# A nanobody against an Immunity protein 30 domain

The target was an Immunity protein 30 domain-containing protein from Micromonosporaceae, possibly a single domain of the full protein. Its binding site was built from helices and loops, with exposed aromatic side chains lying among acidic ones.

Target sequence: METLLDLARTLASDQFGEQGLAEVRNIEQEFVEVVTFAPADEIVAVLHTVIDENWIGLPVWARNLAYRIACLQRPDDVALLREAATDLRNFGPDWNDIASAMKERAESLEKNQD

Starting nanobody: QVQLVESGGGMVQPGGSLRLSCAASGFIFSSYRMSWVRRAPGKGPEWVSDIRPDGNEKYYADSVKGRFTISRDNAKNTLYLQMNSLKPEDTALYYCVKKKVRGIIEYQSWGQGTQVTVSS

Here is the predicted structure of the unmutated complex.
């Protein structure tokens, strides 16, 4: 079984996701299986690594899933909530409700710390 | 093989206009939602506009509403972005993006981008 980083790099190198449909399909399933049980620190480190290597390589579905799973594990992490909300909005309005909820929670947590 | 080729970028003064084009090939253009996304130096990507496959519904980021108009010509497999009243903050590399959504899985295909520079 490949690591989360190995899977993310493979997805990022096949940016269109339309070539090798059967192989891409397997990698999609493996990524979902591995990221679902990965600790948030690993997820965030993998996201930072792969996005730094090729900022548009990792497909939006994989980015969105990974950020949401990490935020579920760290629901009070203000920096993570803001990072995830920004990423969800960067690629279009389809996830705006979720992104707004993350941003609102981050703002509420910051206000309570003042 | 999906190909998206942007053109029409350039240098323009504030208040000026440009029209971007994106020539699409390798897929049934009229079946897919299309987008413009931009990236300024040192910043993350910023979604600009979406258009539905038939061209009837158009969506814009707040920062560009009233100034930019997205359109498509399905007979010519071409996506357009008319940019008016350009500001220095519009300076960015503009990408044409093909979107396909299947449940929670969203695929995106990107062009190489066309540079827009707005400066005095």
């Amino acid at each position: 079984m490949e690591t989360l980083l190995d899977l993310a790099r493979t997805l990022a190198s096949d940016q269109f996701g339309e070539q090798g449909l059967a192989e891409v399909r397997n990698i999609e399933q493996e990524f979902v299986e591995v990221v679902t049980f990965a600790p948030a620190d690993e997820i965030v480190a993998v996201l930072h690594t792969v996005i730094d290597e090729n900022w548009i390589g990792l497909p939006v579905w994989a980015r969105n899933l990974a950020y949401r799973i990490a935020c579920l594990q760290r629901p009070d992490d203000v920096a993570l909530l803001r990072e995830a909300a920004t990423d969800l909005r960067n690629f279009g309005p389809d996830w705006n409700d979720i992104a707004s909820a993350m941003k609102e929670r981050a703002e509420s947590l910051e206000k309570n710390q003042d | 093989q999906v190909q998206l080729v942007e053109s029409g970028g350039g240098m323009v003064q504030p208040g000026g206009s440009l029209r971007l084009s994106c020539a699409a090939s390798g897929f049934i253009f009229s079946s897919y939602r299309m987008s413009w996304v931009r990236r300024a130096p040192g910043k993350g990507p910023e979604w600009v506009s979406d258009i539905r496959p038939d061209g009837n519904e158009k969506y814009y980021a707040d920062s560009v509403k009233g100034r930019f108009t997205i359109s498509r010509d399905n007979a010519k497999n071409t996506l357009y972005l008319q940019m008016n009243s350009l500001k220095p903050e519009d300076t960015a590399l503009y990408y044409c993006v093909k979107k396909k959504v299947r449940g929670i899985i969203e695929y995106q295909s990107w062009g190489q981008g066309t540079q827009v520079t707005v400066s005095s």

Residues are numbered sequentially along each chain, not by an antibody scheme. All structures and effects on binding described here were computed, and none was measured.

In the starting model, the binder's framework lay against target Trp55 and the stretch from Asn90 to Pro93. Its third hypervariable loop, CDR3, reached target Glu18, Glu28, Val60, Trp61 and Phe91. Each round changed binder residues in the best design so far, and only improvements were carried forward.

## CDR3 and the surface around target Trp61

Round 1 changed Lys100 to Tyr in CDR3, and the variant was predicted to bind less strongly than the starting design. The lysine had no steady target contact, and the tyrosine variant could not be placed reliably, so the contacts did not explain the loss.

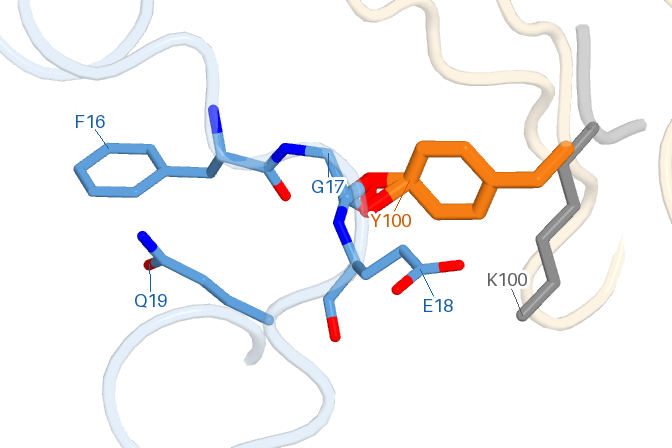
Lys100 to Tyr near target Phe16, Gly17 and Glu18, with the old side chain in gray, the new one in orange and target residues in blue. Throughout, dashed lines are the polar contacts of just the one model drawn; the text counts only contacts that most of the models share.

Round 2 changed Val101 to Tyr and Ile105 to Phe, which together were predicted to strengthen binding greatly. Tyr101 formed a hydrogen bond to target Asp94, where valine had made no steady contact. Phe105 kept the isoleucine's packing against target Trp61 and also reached Glu28, while binder Glu106 settled against target Val60. The larger aromatic side chains probably covered more of the surface, though neither could be credited alone. Both were carried forward.

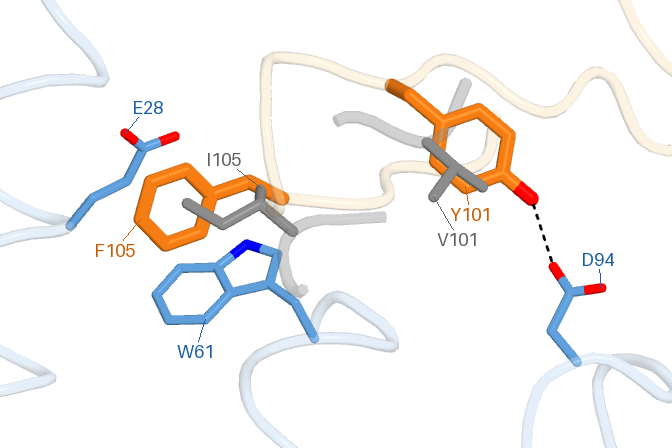
Val101 to Tyr and Ile105 to Phe, with target Glu28, Trp61 and Asp94.

In round 3, the Tyr107 to Ala variant behaved in the model as a severely compromised binder. The tyrosine had packed against target Phe16, Pro59 and Trp61 and hydrogen-bonded to Glu28 and Trp61. A methyl group offers neither that surface nor a hydroxyl, and no dependable binding arrangement emerged.

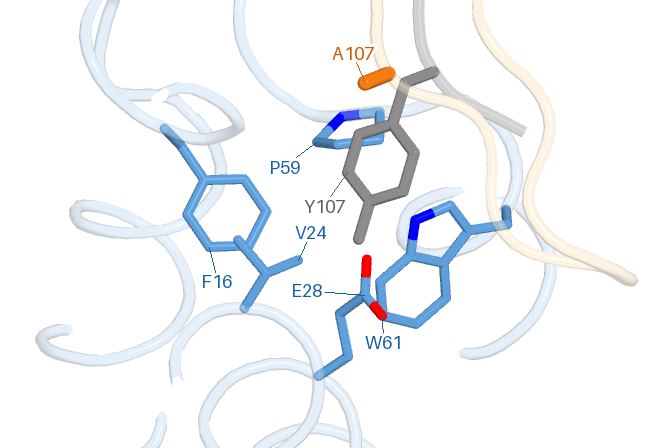
Tyr107 to Ala, with target Phe16, Glu28, Pro59 and Trp61.

Round 4 paired Tyr107 to Ala with Ser109 to Tyr, and the modelled variant seemed to bind far less strongly than the best design so far. Ser109 had only grazed target Glu18. The new complex was uncertain, with no sign that a ring two positions along could replace the one removed.

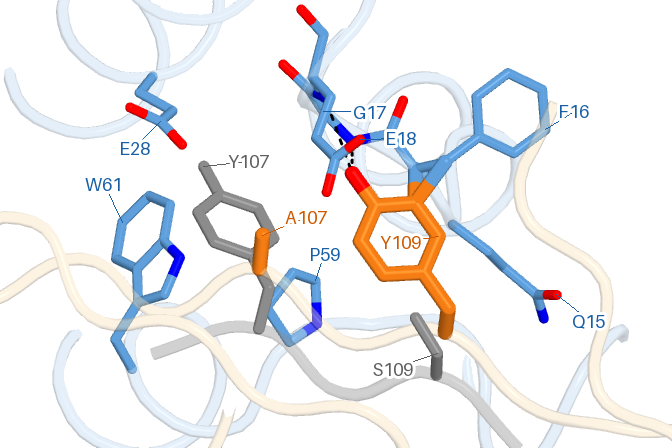
Tyr107 to Ala and Ser109 to Tyr, with target Phe16, Glu18, Glu28 and Trp61.

In round 5, Tyr107 to Lys was predicted to weaken binding sharply. Lysine could in principle pair with target Glu28, but the nanobody found no convincing placement. A flexible, charged chain was probably a poor substitute for a ring among target Phe16, Pro59 and Trp61.

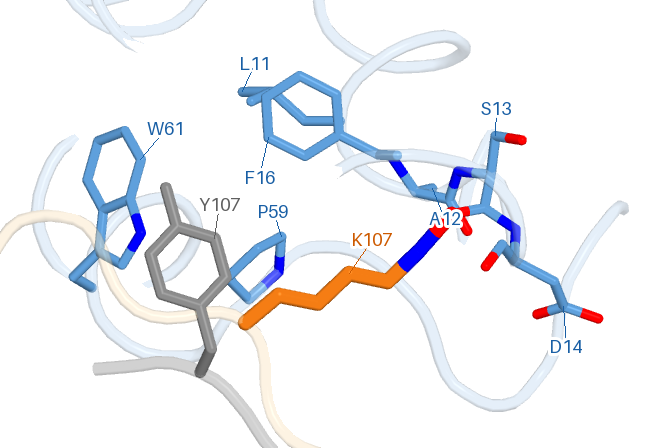
Tyr107 to Lys, with target Asp14, Phe16, Pro59 and Trp61.

Round 6 combined Phe105 to Met with Tyr107 to Thr, giving a weaker predicted binder. Methionine preserved the packing against target Glu28 and Trp61, but threonine only brushed Pro59 and Trp61. Binder Glu106 gained a backbone hydrogen bond with target Trp61. The lost tyrosine contacts were the likelier cause of the decline, although the changes were not tested separately.

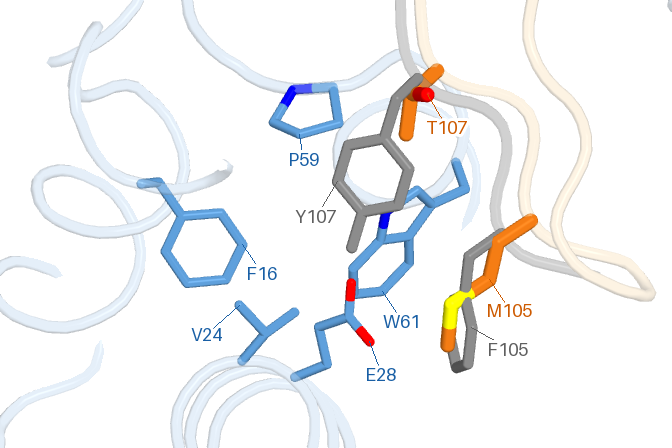
Phe105 to Met and Tyr107 to Thr, with target Phe16, Glu28, Pro59 and Trp61.

## Contacts around target Phe91 and Asp94

Round 7 changed Lys99 to Thr, and the variant was expected to bind far less strongly than the best design so far. This CDR3 lysine had donated a hydrogen bond to the backbone of target Phe91. Threonine was probably too short to do the same, though its model was too uncertain to show this.

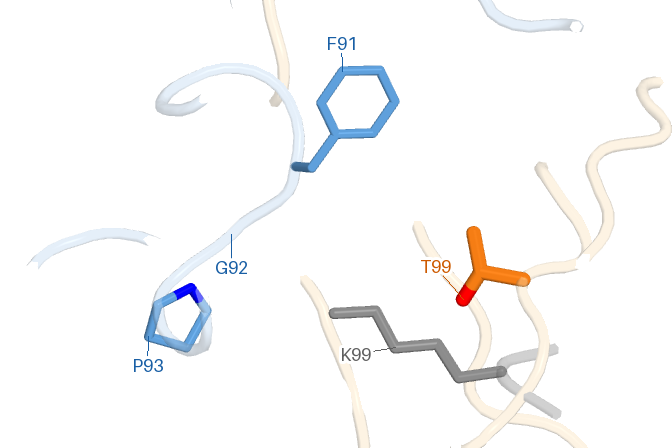
Lys99 to Thr, with target Phe91, Gly92 and Pro93.

In round 8, Arg102 to Leu with Glu106 to Pro was predicted to weaken binding greatly. Position 102 traded a salt bridge with target Glu28 for packing against Phe16, and position 106 moved from target Val60 to Trp61. The hydrogen bonds from binder Lys99 and Tyr101 disappeared, as did the contact of Gln108 with target Phe91. The lost charge pair, a loop constrained by proline, or both could have been responsible.

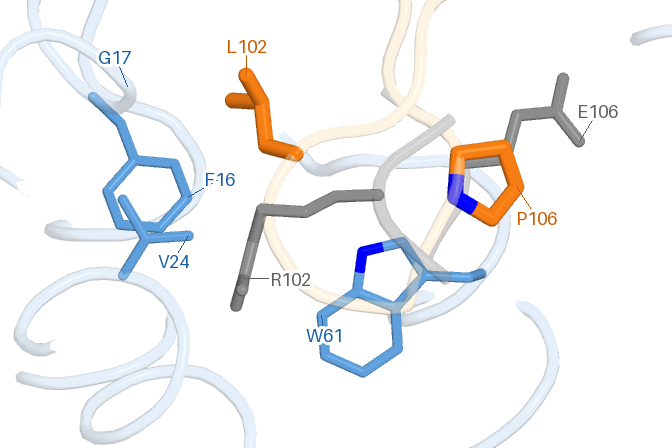
Arg102 to Leu and Glu106 to Pro near target Phe16, Val24 and Trp61, with the old binder laid onto the new pose.

In round 9, the Arg33 to Thr variant behaved computationally much like the best design so far, and was not kept. This CDR1 position lost its salt bridge with target Asp94 and gained no steady contact in return. The bridge apparently contributed little, as is common when water competes for charged groups.

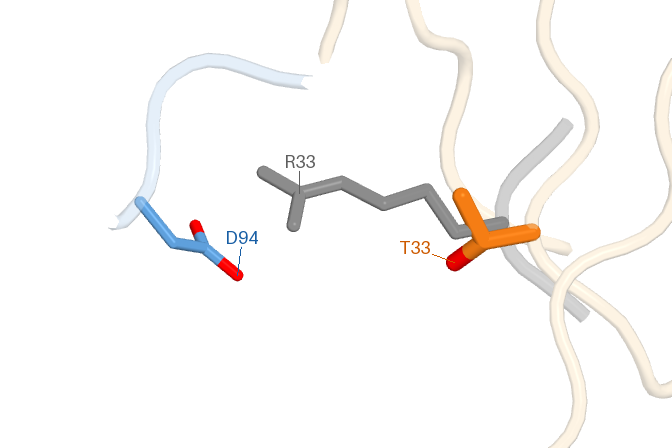
Arg33 to Thr, with target Asp94.

Round 10 changed Arg33 to Tyr and Glu106 to Val, and predicted binding fell far below that of the best design so far. The pair removed both the salt bridge to target Asp94 and a negative charge close to that same aspartate. With no trustworthy model of the complex, the effect of a bulky ring at 33 could not be separated from that of valine at 106.

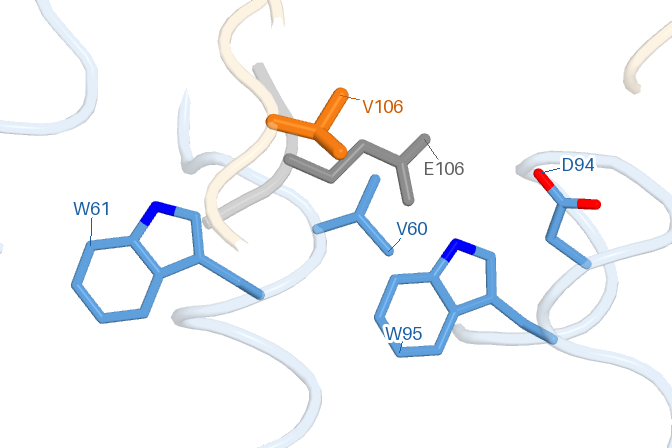
Glu106 to Val, with target Val60, Trp61, Asp94 and Trp95.

In round 11, Gln108 to Tyr was predicted to leave binding about unchanged. Both side chains rested against target Val60 and Phe91, so the ring found no new partner at this CDR3 position. Glutamine stayed.

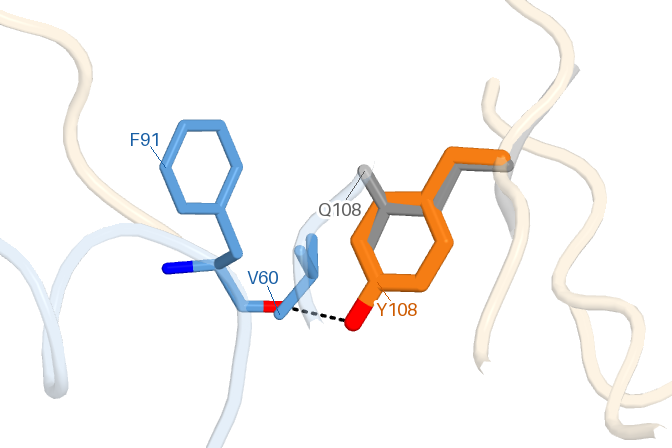
Gln108 to Tyr, with target Val60 and Phe91.

## The binder's loops across target Glu28, Trp61 and Trp95

Round 12 changed Phe105 to Tyr, which behaved in the model as an improved binder and was carried forward. The ring still packed against target Glu28 and Trp61. Elsewhere, binder Gln1 and Val2 engaged target Gln15, and binder Val37 met target Trp55, while binder Pro45, Gln108 and Trp110 each lost some packing. A hydroxyl may suit the polar surroundings of the glutamate, but it made no identified hydrogen bond, so the local contacts left the gain unexplained.

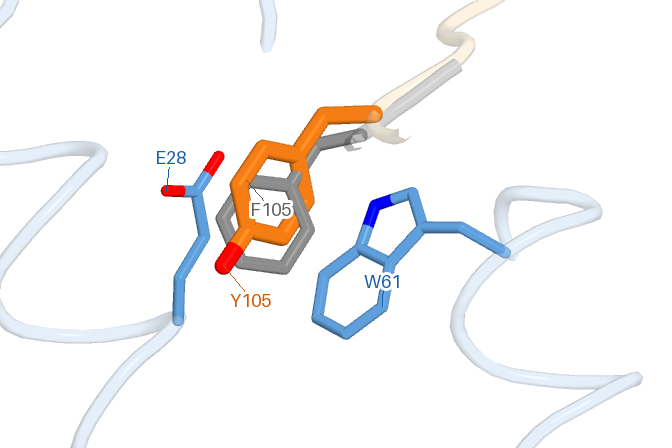
Phe105 to Tyr, with target Glu28 and Trp61.

Round 13 changed Lys100 to Ala and returned Tyr105 to Phe, and the modelled variant seemed to bind less strongly. In the best design so far, Lys100 now formed a salt bridge with target Glu18 and a hydrogen bond to the backbone of Gly17. Alanine made neither, and the peripheral shifts of round 12 were reversed. Because phenylalanine had already ranked below tyrosine, the cost of losing the lysine remained unclear.

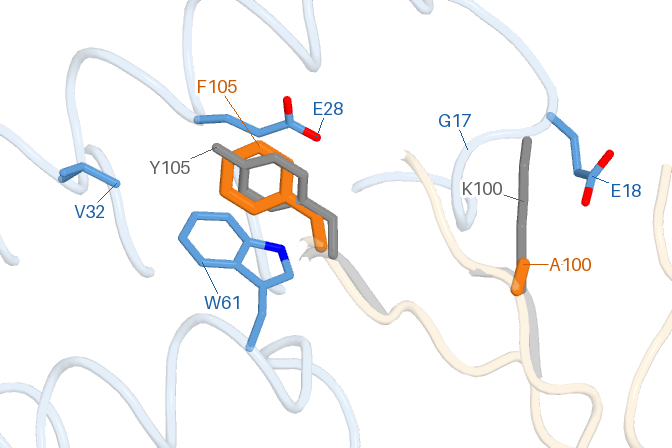
Lys100 to Ala and Tyr105 to Phe, with target Gly17, Glu18, Glu28 and Trp61.

Round 14 repeated Tyr107 to Ala, now alongside Tyr105, and it was again predicted to weaken binding severely. Here Tyr107 had touched target Gly17 and Val24 as well as its earlier partners. Without it the complex could not be modelled with confidence, suggesting that Tyr105 could not compensate.

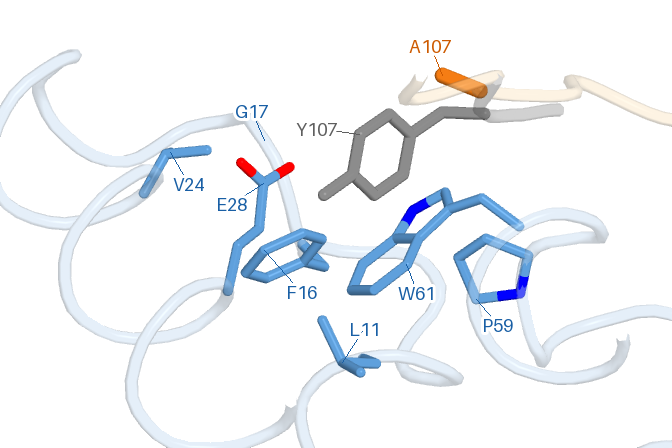
Tyr107 to Ala, with target Phe16, Gly17, Val24, Glu28, Pro59 and Trp61.

In round 15, Tyr105 to Asn gave a badly compromised binder in the prediction. Asparagine left target Glu28 and Trp61 and instead hydrogen-bonded to Asp94 and, through the backbone, to Trp95. The nanobody shifted, and its N-terminus lost contact with target Gln15 and Glu18. A small polar side chain probably lacked the packing surface that had held this part of the loop in place.

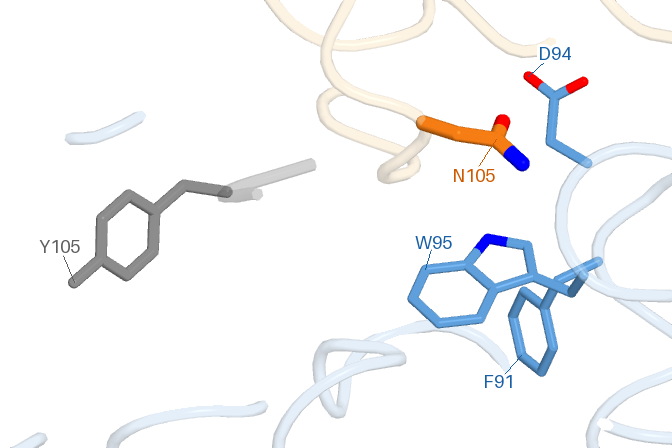
Tyr105 to Asn near target Phe91, Asp94 and Trp95, with the old binder laid onto the new pose.

Round 16 changed Asp50 to Glu in CDR2 and Ser109 to Pro in CDR3, and the variant was computed to bind far less strongly. The original residues had only skimmed target Pro93 and Glu18, respectively, and the variant had no reliable placement. Proline might have distorted the end of CDR3, but the contacts offered no explanation.

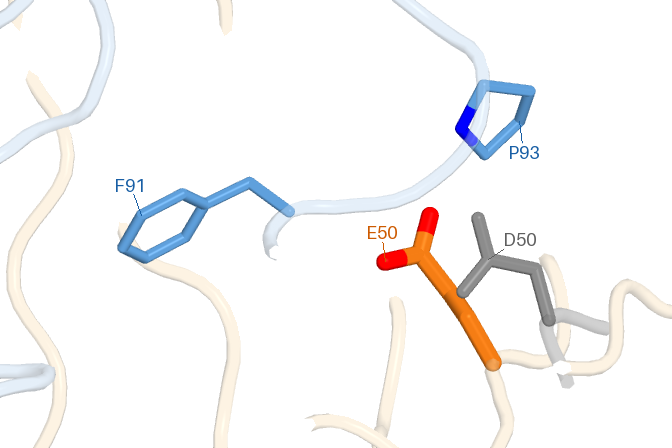
Asp50 to Glu, with target Phe91 and Pro93.

In round 17, Glu106 to Leu was predicted to weaken binding. Leucine kept the packing against target Val60 but lost the glutamate's hydrogen bond to Trp95, and the peripheral shifts of round 12 were again undone. This suggested that a hydrogen-bond acceptor was useful here, despite the nearby target Asp94.

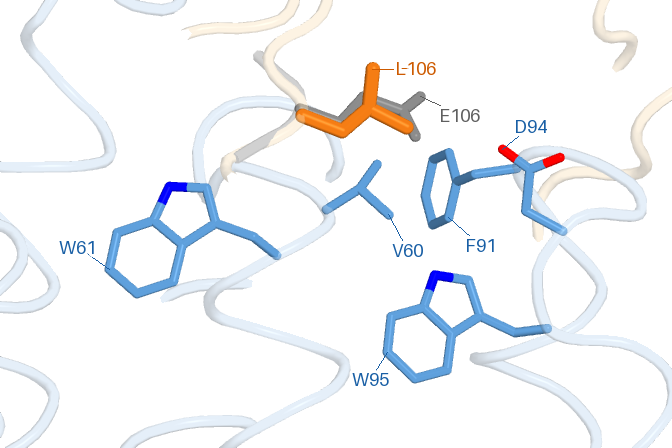
Glu106 to Leu, with target Val60, Asp94 and Trp95.

Round 18 combined Ile104 to Thr with Tyr107 to Phe, producing a much poorer predicted binder. Position 104 went from a glancing contact with target Trp61 to packing against Trp95. Phe107 left the tyrosine's site for target Ile56 and Phe91 as the nanobody shifted and lost its N-terminal contacts. The tyrosine hydroxyl may have located the ring beside target Glu28, although the change at 104 could also have contributed.

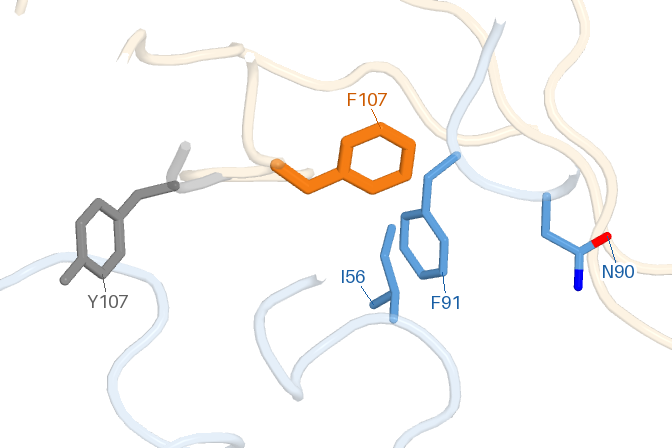
Tyr107 to Phe near target Ile56, Asn90 and Phe91, with the old binder laid onto the new pose.

## The whole interface

The best design overall came from round 12. It differed from the start by Val101 to Tyr and Ile105 to Tyr, had a confidently modelled interface, and was predicted to bind far more strongly.

Final nanobody: QVQLVESGGGMVQPGGSLRLSCAASGFIFSSYRMSWVRRAPGKGPEWVSDIRPDGNEKYYADSVKGRFTISRDNAKNTLYLQMNSLKPEDTALYYCVKKKYRGIYEYQSWGQGTQVTVSS

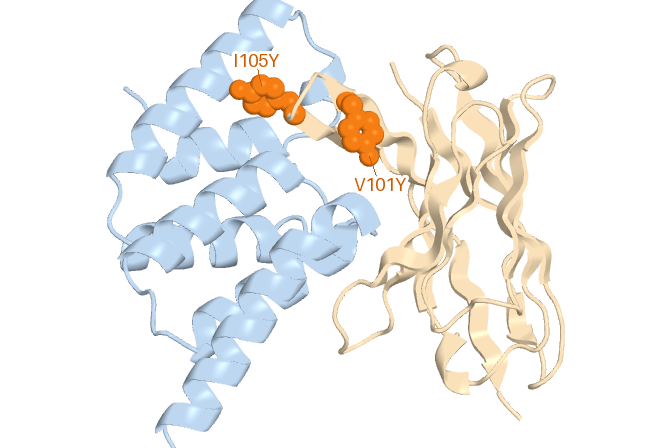
The final complex, with the target in pale blue, the binder in pale orange and the changed side chains, Tyr101 and Tyr105, as orange spheres.

The predictions favored a CDR3 that presented aromatic rings to the surface around target Glu28 and Trp61. Binder position 107 called for tyrosine, which combined broad packing with hydrogen bonds, and every variant that replaced it fared worse. At 105, tyrosine ranked above phenylalanine and far above asparagine. Tyr101 was less clearly needed, since it was never tested alone and showed no steady contact in the final model.

Around those rings, the predictions favored Lys99 to reach the backbone of target Phe91, Lys100 near target Glu18, and Glu106 to accept a hydrogen bond from target Trp95. Arg102 paired with target Glu28, although its contribution was not isolated. The framework packing on target Trp55 persisted but was never tested directly. Threonine at 33 and tyrosine at 108 were tolerated without gain. The changes to avoid, on these predictions, were removing either ring at 105 or 107, shortening Lys99 and making 106 hydrophobic. Proline at 106 or 109 was also disfavored, though it was seen only in paired changes.